# A nanobody against a Comamonas DUF4224 protein

How do you grip a surface where oily and charged side chains sit side by side? Covering nonpolar groups releases ordered water, but burying a charge without a partner is costly. The DUF4224 domain-containing protein from Comamonas poses this problem with a site where leucine, isoleucine and methionine mingle with glutamate and arginine. Our binder is a 126-residue nanobody.

Target sequence, possibly one domain of the protein: MSTFLTPDEIKELTGIARGKAGKTREMLQAATLRTMKIPFFLNAVGRPIVTRHSIEGQAIQEDSTETWEPAFSHG

Starting nanobody: QVQLQESGGGLVMTGGSLRLSCAVSGRTDSLNTMAWFRQAPGKEREFVSGMWLGISSTYSADSVKDRFTISRDKTKNTVYLQMNSLKPEDTAVYYCAAIDKARLTTRLGRREMDYWGQGTQVTVSS

Structure prediction before any mutation:
Amino acid sequence: MSTFLTPDEIKELTGIARGKAGKTREMLQAATLRTMKIPFFLNAVGRPIVTRHSIEGQAIQEDSTETWEPAFSHG
Amino acid sequence: QVQLQESGGGLVMTGGSLRLSCAVSGRTDSLNTMAWFRQAPGKEREFVSGMWLGISSTYSADSVKDRFTISRDKTKNTVYLQMNSLKPEDTAVYYCAAIDKARLTTRLGRREMDYWGQGTQVTVSS
């Protein structure tokens, strides 16, 4: 079990496979990760480093709301 | 565009097992996440187990993580929920759900889901 997402997994997660308009693939991937609110670091060559725990930590965001929704969730 | 149909529910004794299936049809390549939710009478629909399709990772609620396993057969466009060691509190209607890739999220909350199945009843008797 890998602690970090692979480059292919970063590509699949962000939908960014290539650089564009003077920005590298890695710059675009980082921007997308920020939009998705996923914590990450850049390594020495600029590649985003994302842990699987970061993804799991986003799965059930406590601030969102299970406790805020009234009974209308029953239908 | 995307249709989800659950099957495999039924009546089972405490301690038994069931495997639920979710058949996915339509634009199946547009999904980034599949998940199972359940709703017992008088309760809110709650998350059970989910998988992020592009990164081969899964996540399950604490109450079921030792007993339920989500999996996928991509060639059949089907997602499964293997439920072992079933308890009466697992009694509920189980729903398959999915998130479209355009949503750009890794959250598995009920409000994130773009597509829902119609549900399959699971009843666990003593």

Nothing here is measured; every structure and every effect is a computed prediction. Numbering runs sequentially along each chain and follows no antibody scheme.

At the outset, the binder's CDR2 loop lays W52 against target I55, E56 and A59, while binder I55 touches target L5, E9 and I55. Note that both chains have an I55. In CDR3, T106 rests on target I38 and I55, and L108 meets target A59 through packing and a backbone hydrogen bond. Each replacement is made in the binder, and each mutant is compared with the best design so far, the working design.

## Where the two loops meet the target

If we make G54A in CDR2, do we lose affinity? Prediction: no, we gain it. Glycine only grazes target E9 and E12, whereas alanine settles against target E12 and L13. The added methyl probably fills a small gap beside the helix, and it may also steady the loop. G54A enters the working design.

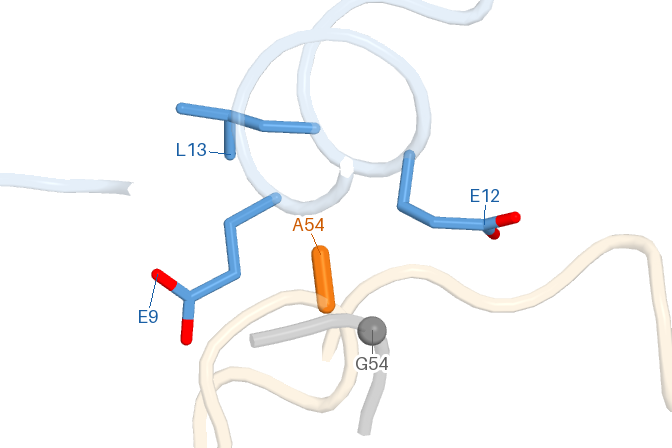
G54A beside target E9, E12 and L13, with the old side chain in gray, the new one in orange and target residues in blue. Here and below, any dashes link polar atoms that lie close in one sampled model; the text counts only contacts that most of the models share.

Does T106V, in CDR3, do anything to binding at all? Prediction: yes, it strengthens it greatly. Both residues touch target I38, I55 and Q58, and binder R107 now also leans on target Q61. Valine has nearly the shape of threonine, with a methyl in place of the hydroxyl. Against two isoleucines, that likely spares the cost of stripping water from a polar group. We keep T106V.

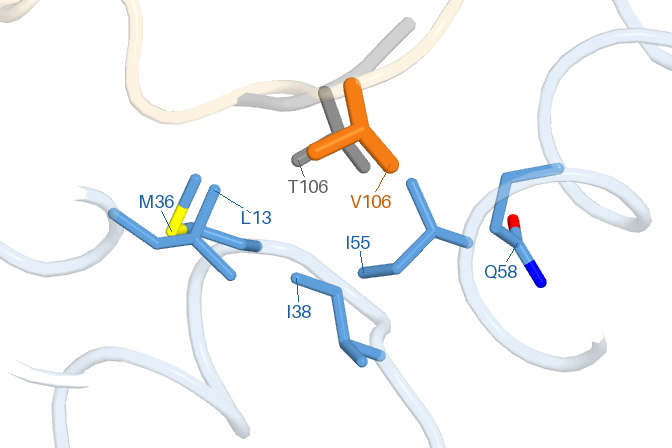
T106V among target L13, M36, I38, I55 and Q58.

Does binding survive R111V, further along CDR3, intact? Prediction: no, it weakens sharply. R111 has no steady contact with the target, yet the mutant has no reliable binding pose. The contacts do not explain this; perhaps valine, branched close to the backbone, disturbs the shape of the loop. R111 stays.

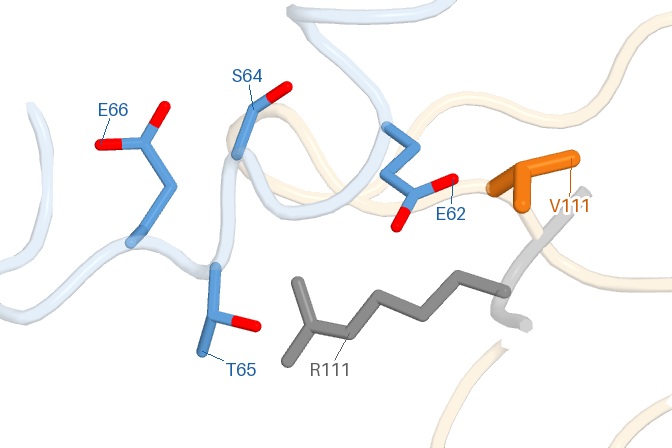
R111V laid onto the working design's pose, with target E62, S64, T65 and E66.

If we make V106I+R107H in CDR3, do we lose affinity? Prediction: yes, it falls a long way. Isoleucine touches the same target residues as valine: I38, I55 and Q58. Histidine still rests on target Q61 but lacks arginine's hydrogen bond to that residue's backbone, and framework F47 picks up a contact with target I60. The lost bond may matter, or the larger isoleucine may crowd its niche. We cannot separate the two, and neither replacement is kept.

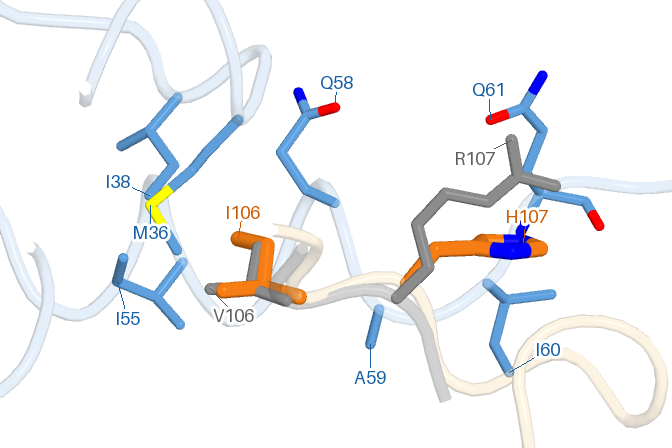
V106I+R107H with target I38, I55, Q58 and Q61.

## The tip of CDR2

Does the reversal A54G do anything to binding at all? Prediction: yes, it weakens it. Alanine's packing on target E12 and L13 gives way to a glancing touch on E9 and E12. The methyl thus appears useful with V106 present too, and A54 stays.

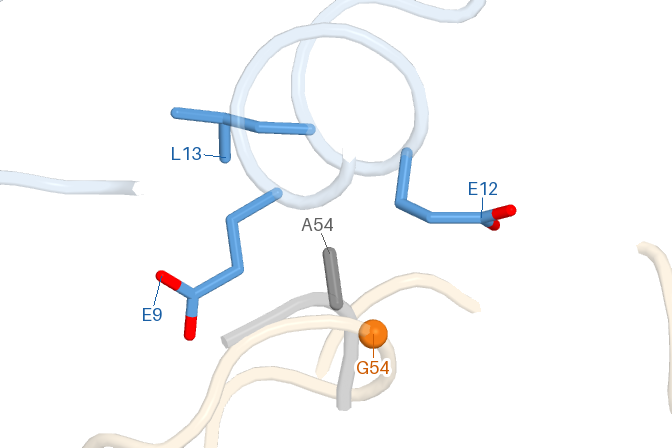
A54G next to target E9, E12 and L13.

Does binding survive I55R intact? Prediction: no, it is much weaker, and no convincing pose emerges. Binder I55 nestles against target L5, E9 and I55, and its backbone hydrogen bonds to target R52. Arginine might seem a natural partner for E9, but it would also bring a charge up against two hydrophobic residues and close to another arginine. This spot probably needs compact nonpolar bulk, and we retain isoleucine.

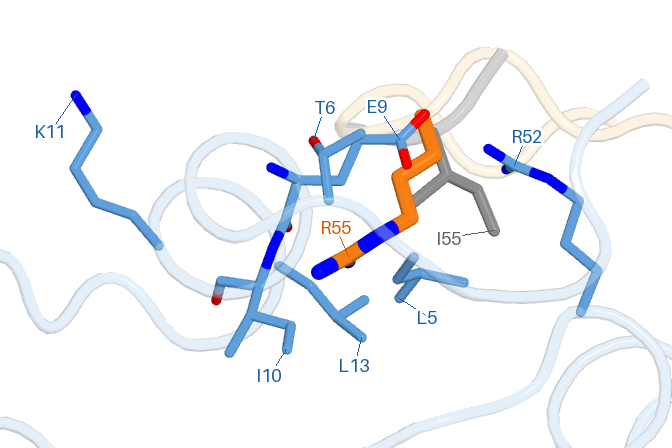
I55R laid onto the working design's pose, near target L5, E9, L13 and R52.

## Along CDR3 and across CDR2

If we make G109R+R111V in CDR3, do we lose affinity? Prediction: yes, it drops steeply. Neither original residue holds the target steadily. R109 forms a salt bridge with target E62, V111 makes no lasting contact, and binder R107 loses its packing on target Q61. Since R111V is damaging alone, it could account for the loss, and the new salt bridge does not rescue it. The pair is set aside.

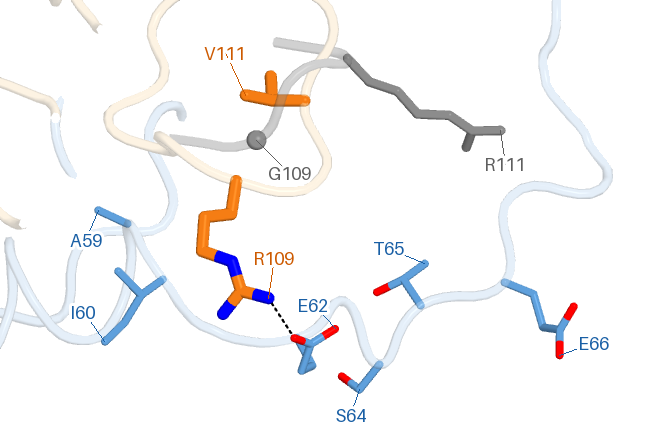
G109R+R111V with target A59, I60, E62 and E66.

Does L108P, in CDR3, do anything to binding at all? Prediction: yes, it weakens it severely. Leucine lies against target A59, while the proline mutant cannot be placed with confidence. Proline shortens the nonpolar reach, restricts the backbone and has no amide hydrogen to donate. Any of these could spoil the close approach to A59, so L108 stays.

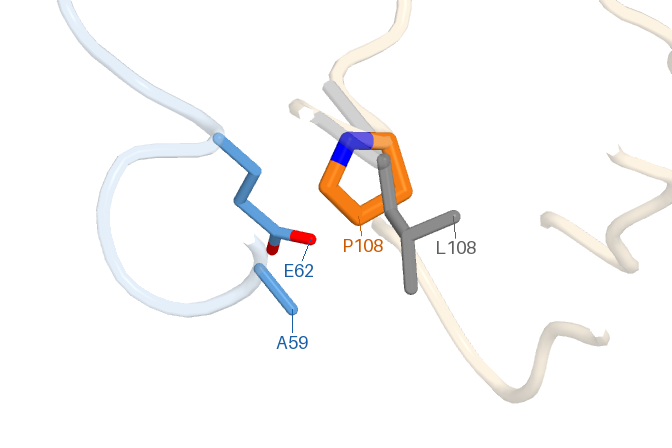
L108P laid onto the working design's pose, beside target A59 and E62.

Does binding survive A54K, back in CDR2, intact? Prediction: no, it weakens drastically. Alanine fits against target E12 and L13, but lysine leaves the complex without a trustworthy pose, despite the glutamates nearby. With glycine also doing worse than alanine, we can infer a shallow space that suits a methyl and cannot take a long, charged chain. We keep alanine.

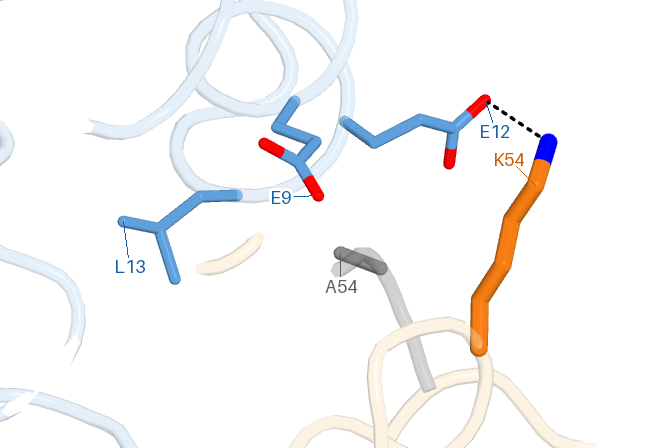
A54K with target E9, E12 and L13.

If we make L108E in CDR3, do we lose affinity? Prediction: yes, a great deal of it. Leucine's contact with target A59 gives way to an uncertain pose. Glutamate retains an ordinary backbone, so the side chain itself seems to matter: a carboxylate is a poor match for alanine's methyl. The working design is unchanged.

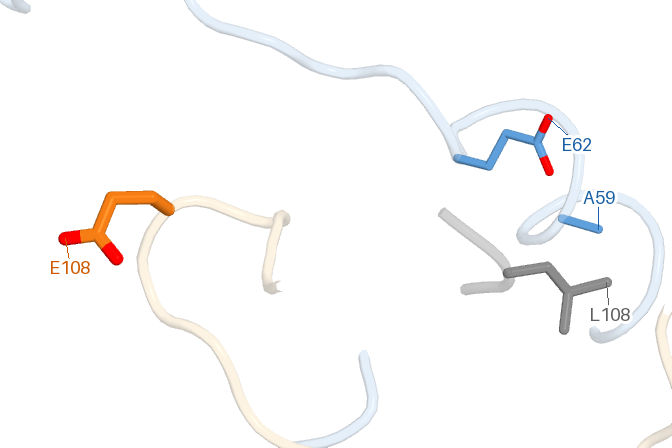
L108E laid onto the working design's pose, near target A59 and E62.

Does I55G+S57L, in CDR2, do anything to binding at all? Prediction: yes, it weakens it greatly, and no dependable pose remains. Before the change, binder I55 packs against target L5, E9 and I55, while S57 only brushes target R52 and E56. Glycine removes that whole isoleucine side chain, a plausible cause, although this mutant cannot divide the blame. We carry neither replacement forward.

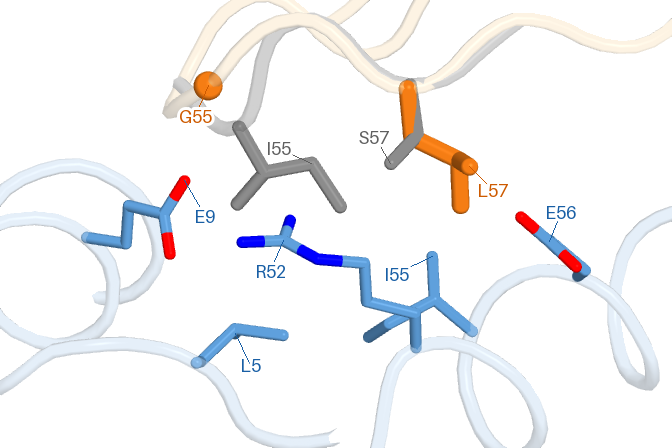
I55G+S57L laid onto the working design's pose, with target L5, E9, R52, I55 and E56.

## Around the flanks of the site

Does binding survive L104F, in CDR3, intact? Prediction: no, it weakens. Leucine sits against target T35, whereas phenylalanine merely skims target T32, T35 and M36. The flat, rigid ring probably fits this helix less snugly, so a larger hydrophobic group need not pack better. L104 stays.

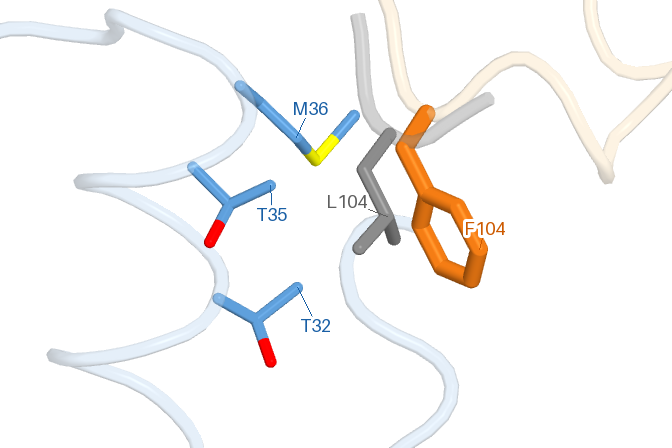
L104F beside target T32, T35 and M36.

If we make R111Q in CDR3, do we lose affinity? Prediction: no, it stays about the same. Neither residue holds a steady contact with the target. The positive charge therefore looks dispensable, and the trouble with valine more likely reflects its branching or its nonpolar character. With nothing gained, we keep R111.

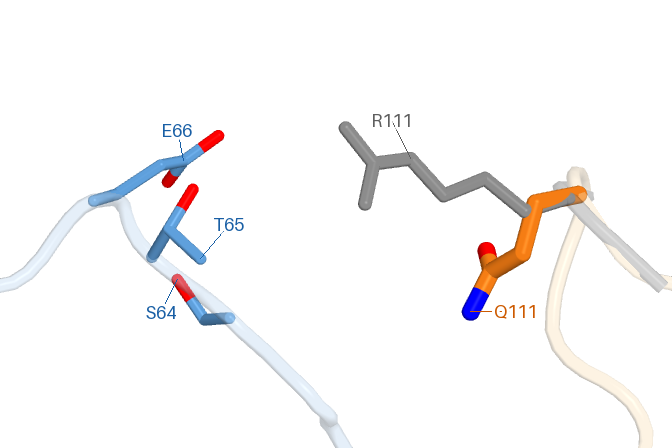
R111Q with target S64, T65 and E66.

Does S57L+I99R do anything to binding at all? Prediction: yes, it strengthens it. In CDR2, serine's light touch on target R52 and E56 becomes leucine's packing against target R52, I55 and E56. Binder Y59 also gains a contact with target E56 and loses one with I60. Position 99, in CDR3, has no steady target contact before or after.

Leucine can lie along the carbon stems of charged side chains, which makes it an attractive explanation, but an indirect effect of R99 cannot be excluded. The result also points toward I55G as the problem in the earlier pair. Both replacements join the working design.

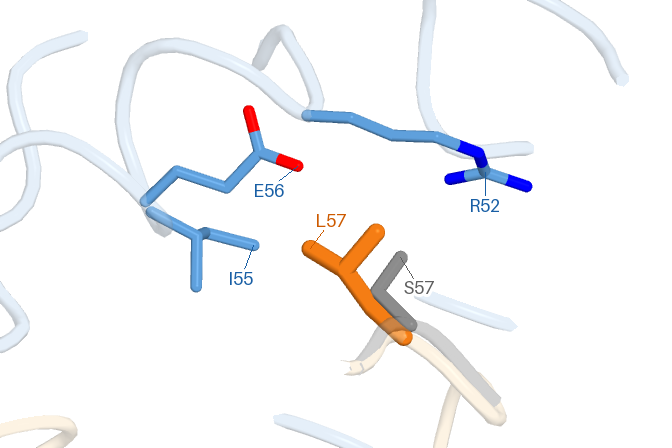
S57L against target R52, I55 and E56.

Does binding survive L108R, in CDR3, intact? Prediction: no, it weakens steeply. Leucine offers target A59 both packing and a backbone-to-backbone hydrogen bond, and the arginine mutant finds no credible pose. Proline and both signs of charge all fare badly here, suggesting a need for a nonpolar side chain on an unrestricted backbone. We retain L108.

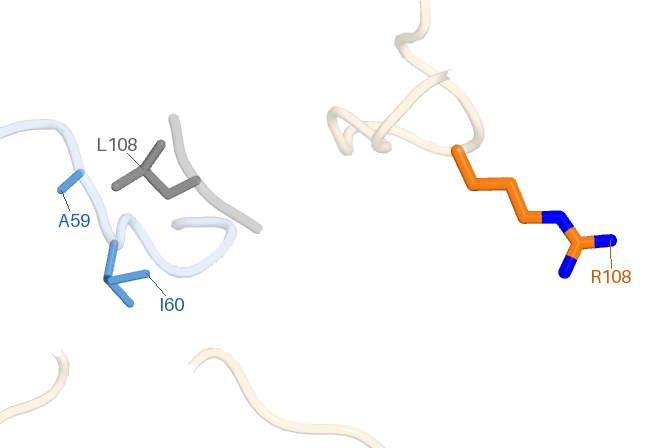
L108R laid onto the working design's pose, near target A59 and I60.

If we make G109R alone in CDR3, do we lose affinity? Prediction: no, it is essentially unchanged. Glycine just grazes target A59, while arginine forms a salt bridge with target D63. An ion pair on a loop may gain little once lost hydration and flexibility are paid for. Although the background now differs, this supports R111V as the harmful half of G109R+R111V. G109 stays.

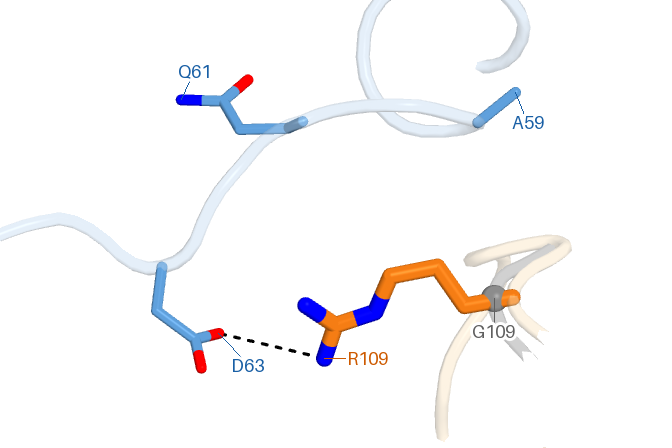
G109R with target A59, Q61 and D63.

## The whole interface

The best design overall carries G54A+S57L+I99R+T106V. It is predicted to bind far better than the starting nanobody, with moderate confidence in the modelled interface.

Final nanobody: QVQLQESGGGLVMTGGSLRLSCAVSGRTDSLNTMAWFRQAPGKEREFVSGMWLAISLTYSADSVKDRFTISRDKTKNTVYLQMNSLKPEDTAVYYCAARDKARLTVRLGRREMDYWGQGTQVTVSS

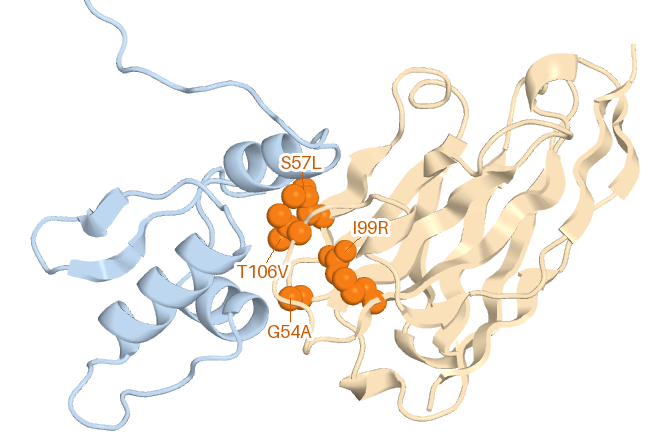
The final complex, with the target in pale blue, the binder in pale orange and the side chains that differ from the start as orange spheres.

What does this target want from a binder? The predictions favor nonpolar side chains of well-matched size. In CDR2, that means a small alanine at 54 against target E12, isoleucine at 55 against target L5 and E9, and leucine at 57 across target R52, I55 and E56, although L57 is supported only together with R99. Binder W52 and Y59 cover target E56 and A59, and framework F47 meets target I60, but these three are untested.

In CDR3, the predictions favor valine over threonine at 106, against target I38, I55 and Q58, and leucine at both 104 and 108, against target T35 and A59 respectively. The favored design also keeps two hydrogen bonds to the target's backbone, from R107 to Q61 and from L108 to A59.

The predictions argue against lysine or glycine at 54, arginine at 55, phenylalanine at 104, and proline or a charge at 108, as well as the pairs V106I+R107H and I55G+S57L. Position 111 accepts a long polar side chain but not valine, even without a steady target contact. An added salt bridge from 109 brings no predicted gain, so close nonpolar fit looks the more promising route on this surface.